The binder covers a surface made mostly of loops, with a little helix alongside, on a DUF6487 domain-containing protein from Clostridia. It is a 68-residue minibinder with two strands and three helices. All structures here are computed rather than measured, so every effect on binding is a prediction.

Target sequence: MMKDDLIEYLCPYCGCRMEEGTFRSRGGNYFLPIGQKAPLAYSQSSFEEKGAIMLPPDAFSTKPPTWPKAYVCRNCKKIILSY

Starting binder, the initial lead: SPQIIIFELENGGELVIGIDFEELSKLSPEEQKRILRKMFDDMLNKAKKDGNEEAVEIIRKLKSIFLN

Structure prediction before any mutation:
Amino acid sequence: MMKDDLIEYLCPYCGCRMEEGTFRSRGGNYFLPIGQKAPLAYSQSSFEEKGAIMLPPDAFSTKPPTWPKAYVCRNCKKIILSY
Amino acid sequence: SPQIIIFELENGGELVIGIDFEELSKLSPEEQKRILRKMFDDMLNKAKKDGNEEAVEIIRKLKSIFLN
């Protein structure tokens, strides 16, 4: 019974079981390639020019945020999410 | 680093504005306006696609303030 509610995801780094959750933030966090200066203004085009990747939730959206799934490996202290 | 201003919207969403005023001020007035115009136009397009009239109105007012 309880086993049916578990989805097992193994950490690709250490093989330990990861825990499923949601990535929660206010937004506005982004990846910026090394060697690029931060955008002077927040916009889709300025991020694209810099190769920057807006992390969820989409700060450019005016819709209520959605919280994507994320997986934590507590052994490696790593979190994996898709953007 | 950009300064971040957040407007809470009635639908539970947010309108996020990020501008690095310090770095922007080092550019010519014409380049400053080009960058800001592009930002506001991107924001306006996105808000219109989202169907968020409250956000559209806020963006229009801000665009007018910054770009005449």

At the outset, the binder meets two stretches of the target, Leu40 to Ser45 and Phe60 to Pro64. Every substitution below is in the binder, and each mutant is made from the current lead and compared with it.

Is complex formation favoured or disfavoured by L24E+D50N? Strongly disfavoured, in the prediction. Leu24 in the binder's first helix rests against target Leu40, while Asp50 in the second helix hydrogen-bonds to target Thr62 and touches Lys63. The mutant cannot be placed reliably on the target. A charge beside a leucine and the loss of a charged hydrogen-bond acceptor are both plausible costs, but they cannot be separated here.

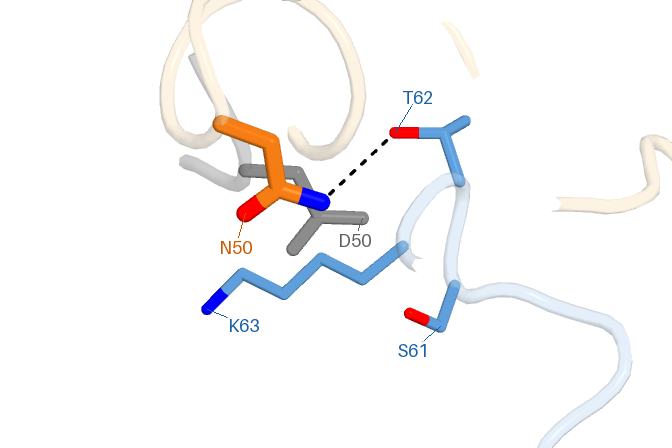
D50N beside target Ser61, Thr62 and Lys63, with the old side chain gray, the new one orange and target residues blue. These views use one predicted model apiece and draw its polar contacts as dashes; the text counts only contacts that most of the models share.

Is K38R worse at binding than the current lead? No, it is predicted to be equivalent. Lys38 in the second helix only grazes target Ser45 and Glu49. The longer arginine hydrogen-bonds to the first and forms a salt bridge with the second, yet these contacts bring no clear gain, and lysine stays.

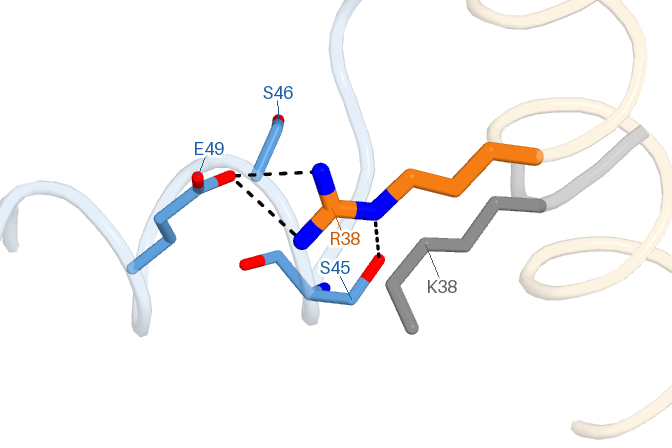
K38R with target Ser45, Ser46 and Glu49.

Which binds more strongly, M43H+K46Q or the current lead? The mutant appears stronger in the model. Both positions lie in the second helix. Met43 has no lasting target contact, whereas His43 lies against target Phe60; Gln46 keeps lysine's contact with Phe60 but not with Ser61. Binder Val16 and Leu27 also gain contacts. Ring-to-ring packing may help, though neither substitution is tested alone. Both are carried into the new lead.

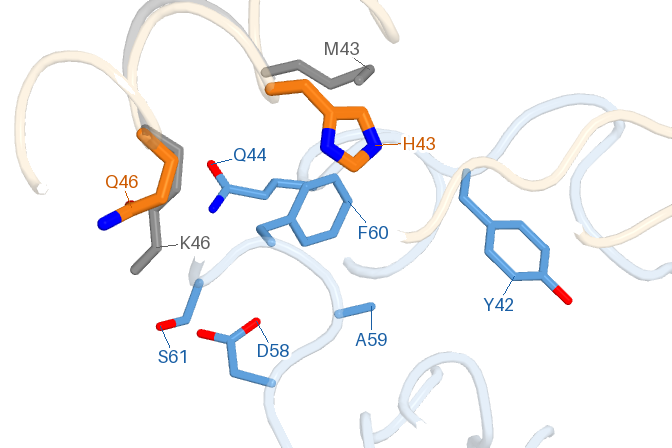
M43H+K46Q among target Tyr42, Gln44, Ala59, Phe60 and Ser61.

Is G12V+D42N deleterious to binding? Yes, severely so by prediction. At the start of the second strand, Val12 presses on target Pro64, which glycine only brushes. In the second helix, Asn42 touches target Ser43 but lacks aspartate's hydrogen bond to the Gln44 backbone. Binder Asn11 also loses its hold on target Thr62 and Pro64. A branched residue may distort the neighbouring turn, although D42N could share the blame.

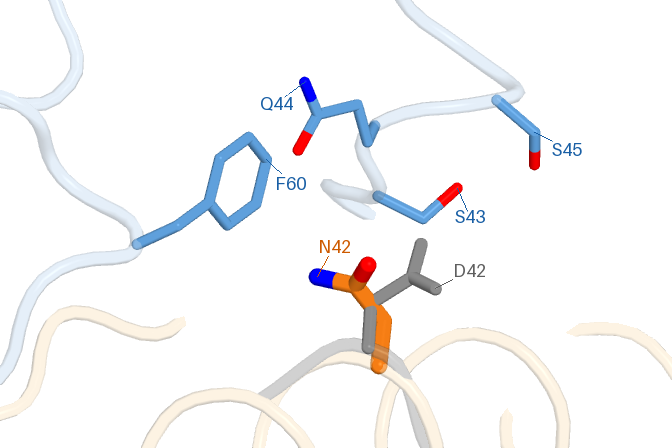
D42N with target Ser43, Gln44, Ser45 and Phe60.

Does E14W improve on the current lead? No, predicted binding declines. Glu14 in the second strand forms a salt bridge with target Arg26 and a hydrogen bond to the Gly27 backbone. Tryptophan instead bonds to the Arg26 backbone and spreads over Arg26, Pro65 and Trp67. The added surface apparently fails to make up for the lost charge pair.

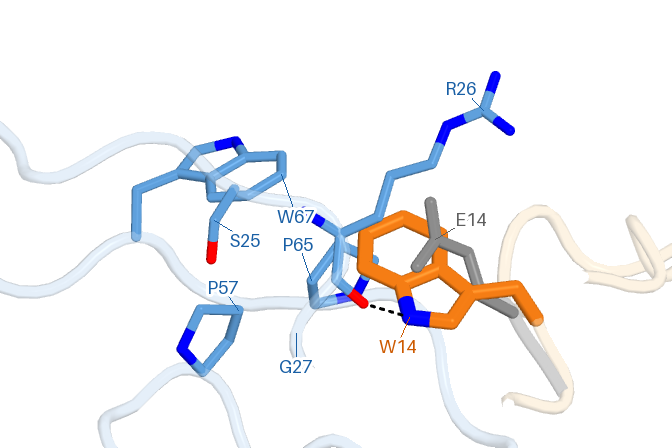
E14W near target Arg26, Gly27, Pro65 and Trp67.

What happens to binding with L9N+D20E? It is predicted to fall sharply. Leu9 in the first strand sits against target Thr62, which asparagine scarcely reaches, and binder Asn11 loses its contacts with Thr62 and Pro64. In the loop after the second strand, Glu20 preserves aspartate's backbone hydrogen bond and packing with target Leu40. That makes the loss of leucine the likelier cause, though the pair does not prove it.

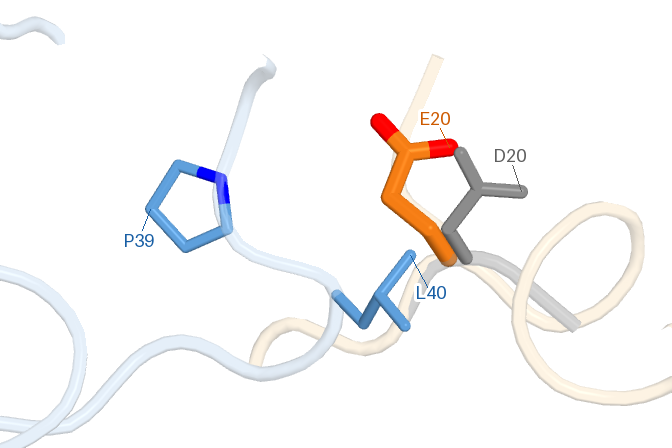
D20E beside target Pro39 and Leu40.

Does A47R+D50N favour or disfavour the complex? The model strongly disfavours it and finds no dependable binding arrangement. Ala47 in the second helix lies just at the edge of target Thr62, so arginine may crowd the place where Asp50 makes its hydrogen bonds. Both mutants containing D50N fare very poorly, which suggests that the aspartate matters, but each carries another substitution.

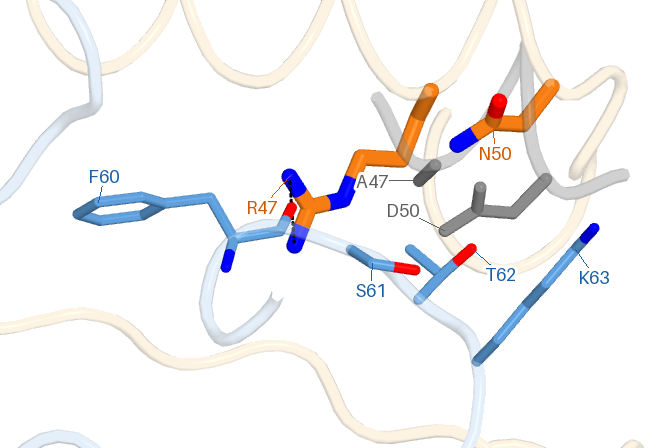
A47R+D50N with target Phe60, Ser61, Thr62 and Lys63.

Is M39F+H43V a poorer binder than the current lead? Yes, it is predicted to be worse. Met39 in the second helix lies on target Ala41 and Tyr42, and phenylalanine extends that contact to Ser43. One turn along, Val43 gives up histidine's packing on target Phe60 and only skims Tyr42. Either a rigid ring at 39 or a shorter side chain at 43 could spoil the fit.

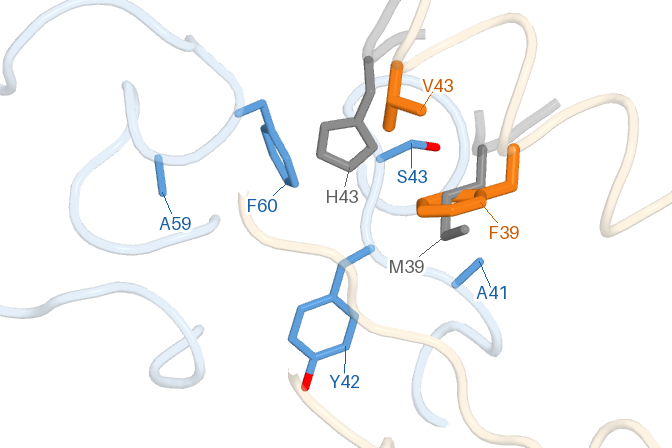
M39F+H43V with target Ala41, Tyr42, Ser43 and Phe60.

How does M39Y rank against the current lead? The lead is predicted to bind far more strongly. Tyrosine keeps methionine's contacts and adds target Ser43 and Phe60, but binder Leu24 and Leu27 come away from target Leu40. Together with the phenylalanine mutant, this suggests that an aromatic ring wedges the surfaces apart where flexible methionine fits.

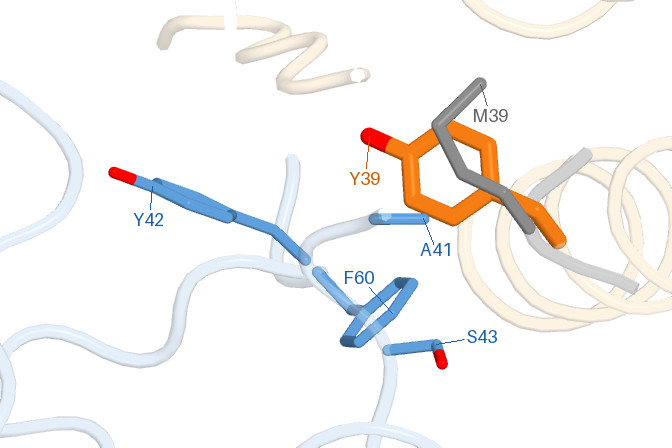
M39Y with target Ala41, Tyr42, Ser43 and Phe60.

Does E8F+E14Q harm binding? Yes, the prediction is that it does. Glu8 and Glu14, one on each binder strand, both form salt bridges with target Arg26. Phe8 merely rests against that arginine, and Gln14 hydrogen-bonds to its backbone. Losing the negative charge around Arg26 is a reasonable explanation, although each substitution's share is unknown.

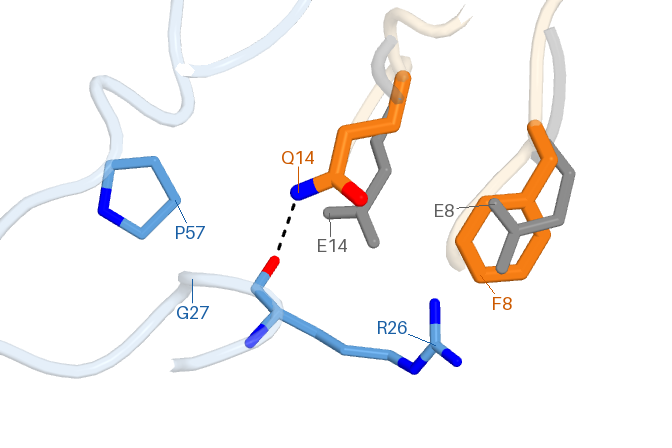
E8F+E14Q near target Arg26, Gly27 and Pro57.

Has binding improved with E14I? No, computed binding is weaker. Isoleucine makes only glancing contact with target Arg26 and Ser61, and its side chain can supply neither the salt bridge nor the hydrogen bond to Gly27. Every replacement tried at 14 removes the charge and appears in a weaker mutant, which points to a preference for an acid.

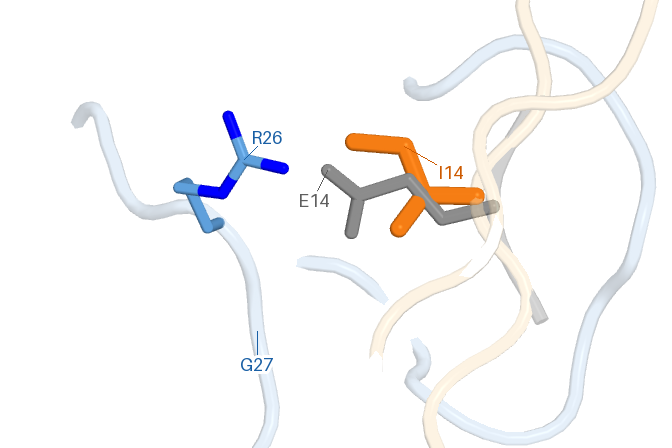
E14I beside target Arg26 and Gly27.

What does K38L+Q46V do to binding? In the model, binding stays put. Lys38 only brushes the target in this lead, and leucine makes no persistent contact. Val46 largely withdraws from target Phe60, while binder His43 gains a hydrogen bond to the target Tyr42 backbone. These two positions on the second helix seem fairly tolerant, unless their effects cancel. The lead is unchanged.

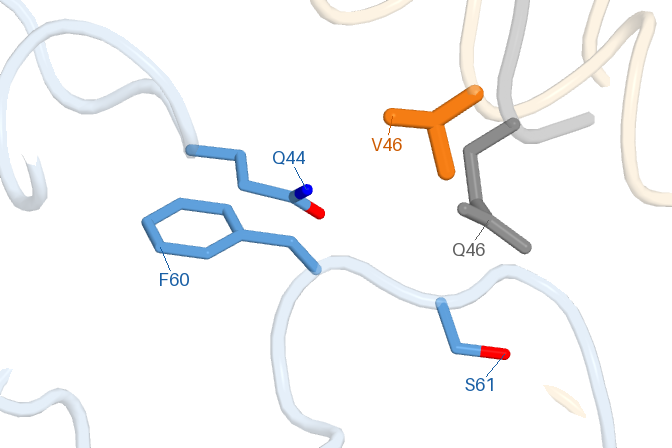
Q46V with target Gln44, Phe60 and Ser61.

Is complex formation favoured by L9K? No, it is predicted to be heavily disfavoured. Leucine's packing on target Thr62 disappears, and lysine finds no stable partner on the target. This single substitution agrees with the earlier L9N pair: position 9 seems to need a nonpolar side chain, perhaps to support the binder's own fold as well as to meet the threonine's methyl group.

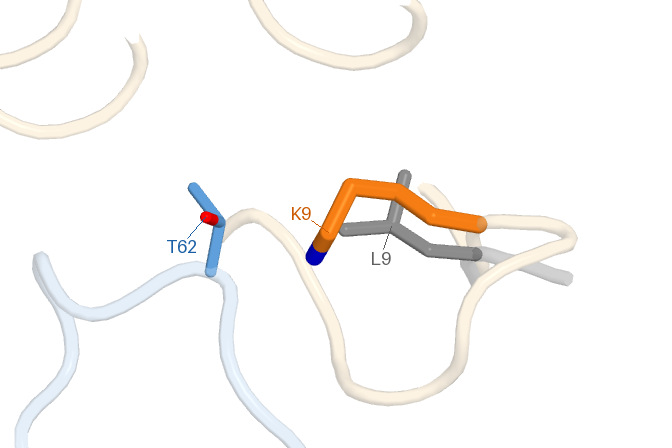
L9K beside target Thr62.

Is H43R worse than the current lead? No, the two are predicted to be on a par. Arginine retains histidine's packing on target Phe60 and adds a hydrogen bond to the Ala59 backbone, while binder Ile6 and Glu14 lose packing on target Arg26. Both side chains end in a flat, polar group, which may explain why either serves. Histidine stays.

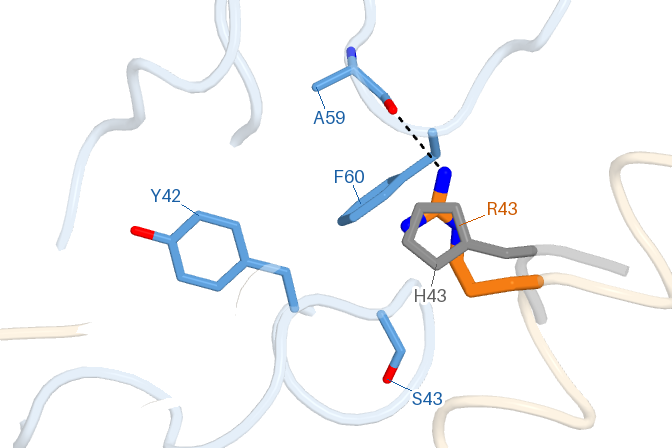
H43R with target Tyr42, Ser43, Ala59 and Phe60.

Which is the stronger binder, N52T or the current lead? Neither; they look equivalent in the model. Asn52, in the loop between the second and third helices, touches target Thr62 and hydrogen-bonds to its backbone. Threonine also touches it and bonds to its side chain instead. One small polar residue seems able to stand in for another, and asparagine is kept.

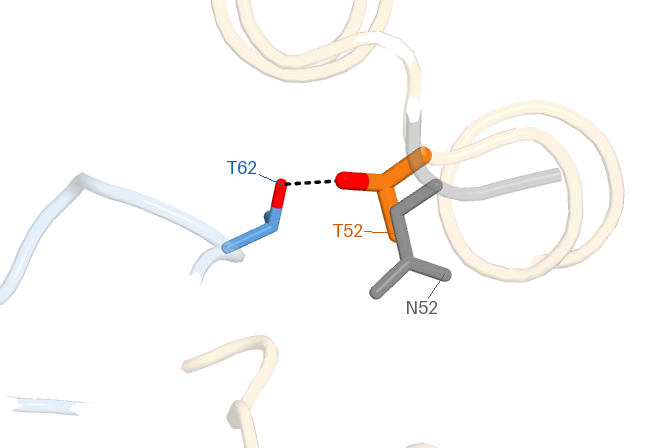
N52T beside target Thr62.

Is G18H deleterious? No, it is predicted to be advantageous. Gly18 in the second strand makes a backbone-to-backbone hydrogen bond with target Tyr42. Histidine keeps that bond and adds packing against the tyrosine, while binder Pro2 and Ile4 lose theirs. Binder Lys38 also now meets target Ser45 and pairs with Glu49. A ring on the bonded residue itself probably cradles Tyr42 better. This mutant becomes the current lead.

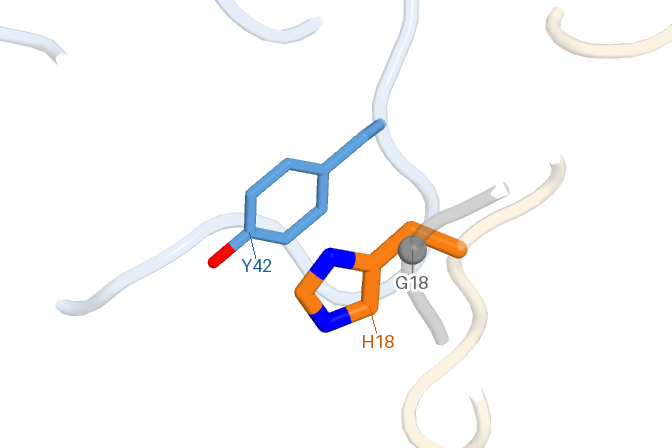
G18H beside target Tyr42.

Does K38E give improved binding? No, predicted binding drops steeply. Glutamate still touches target Ser45 and even hydrogen-bonds to it, but it puts a negative charge next to target Glu49 where lysine forms a salt bridge. Arginine and, in a pair, leucine are tolerated here on earlier leads, so repulsion probably explains more than the missing bridge does.

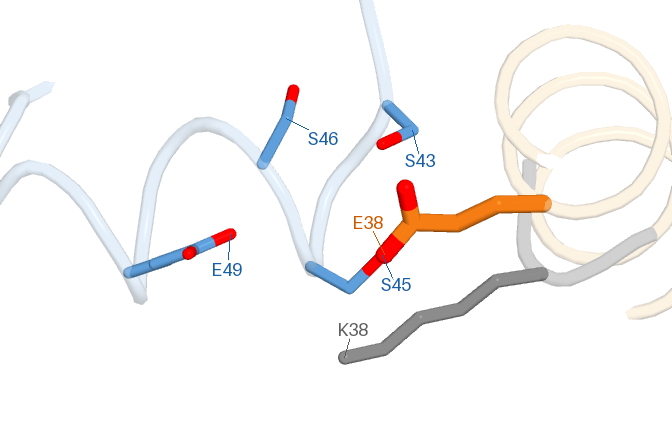
K38E with target Ser43, Ser45, Ser46 and Glu49.

What happens when G13Y is introduced? Binding is predicted to decrease greatly. Gly13 in the second strand sits at the fringe of target Thr62, Lys63 and Pro64. Tyrosine leans on the latter two, but binder Leu9 and Asn11 lose their contacts with Thr62. The bulky ring seems to push this end of the binder off the target loop.

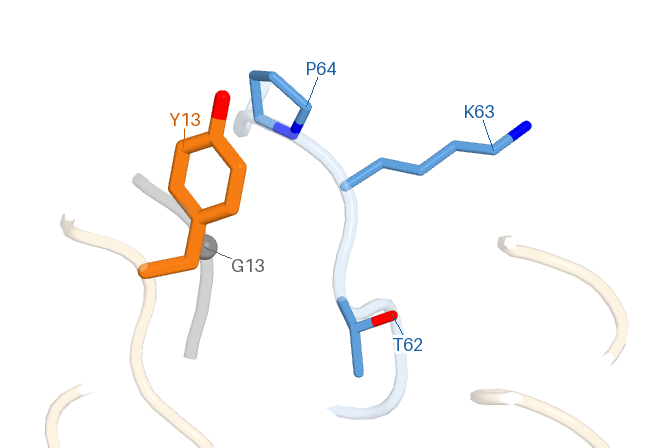
G13Y with target Thr62, Lys63 and Pro64.

The best design overall carries G18H+M43H+K46Q. It is predicted to bind far better than the starting binder, and its interface is modelled with confidence.

Final sequence: SPQIIIFELENGGELVIHIDFEELSKLSPEEQKRILRKMFDDHLNQAKKDGNEEAVEIIRKLKSIFLN

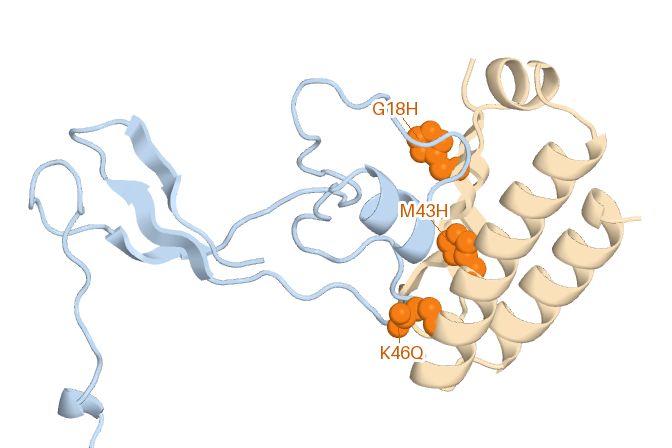
The final complex, with the target pale blue, the binder pale orange and side chains that differ from the start as orange spheres.

What does this target want from a binder? The predictions favour a close grip on two patches. Along target Leu40 to Ser45, binder His18 and Asp20 supply backbone hydrogen bonds, His18 adds a ring against Tyr42, Glu23 and Leu24 cover Leu40, and Asp42 bonds to the serines. Flexible methionine suits 39 better than an aromatic, and histidine or arginine suits 43. In the final model, His43 bonds to the target Tyr42 backbone and Gln46 to target Gln44, so their earlier packing on Phe60 may not be what matters.

Around target Thr62, the predictions favour nonpolar Leu9 and hydrogen bonds from Asn11, Asp50 and a small polar residue at 52. On the flanks, they favour an acid at binder position 14 facing target Arg26, and no acid at 38 near target Glu49. Bulk in place of binder Gly13, and possibly Gly12, is best avoided, since a larger side chain can gain contacts of its own while costing those its neighbours make.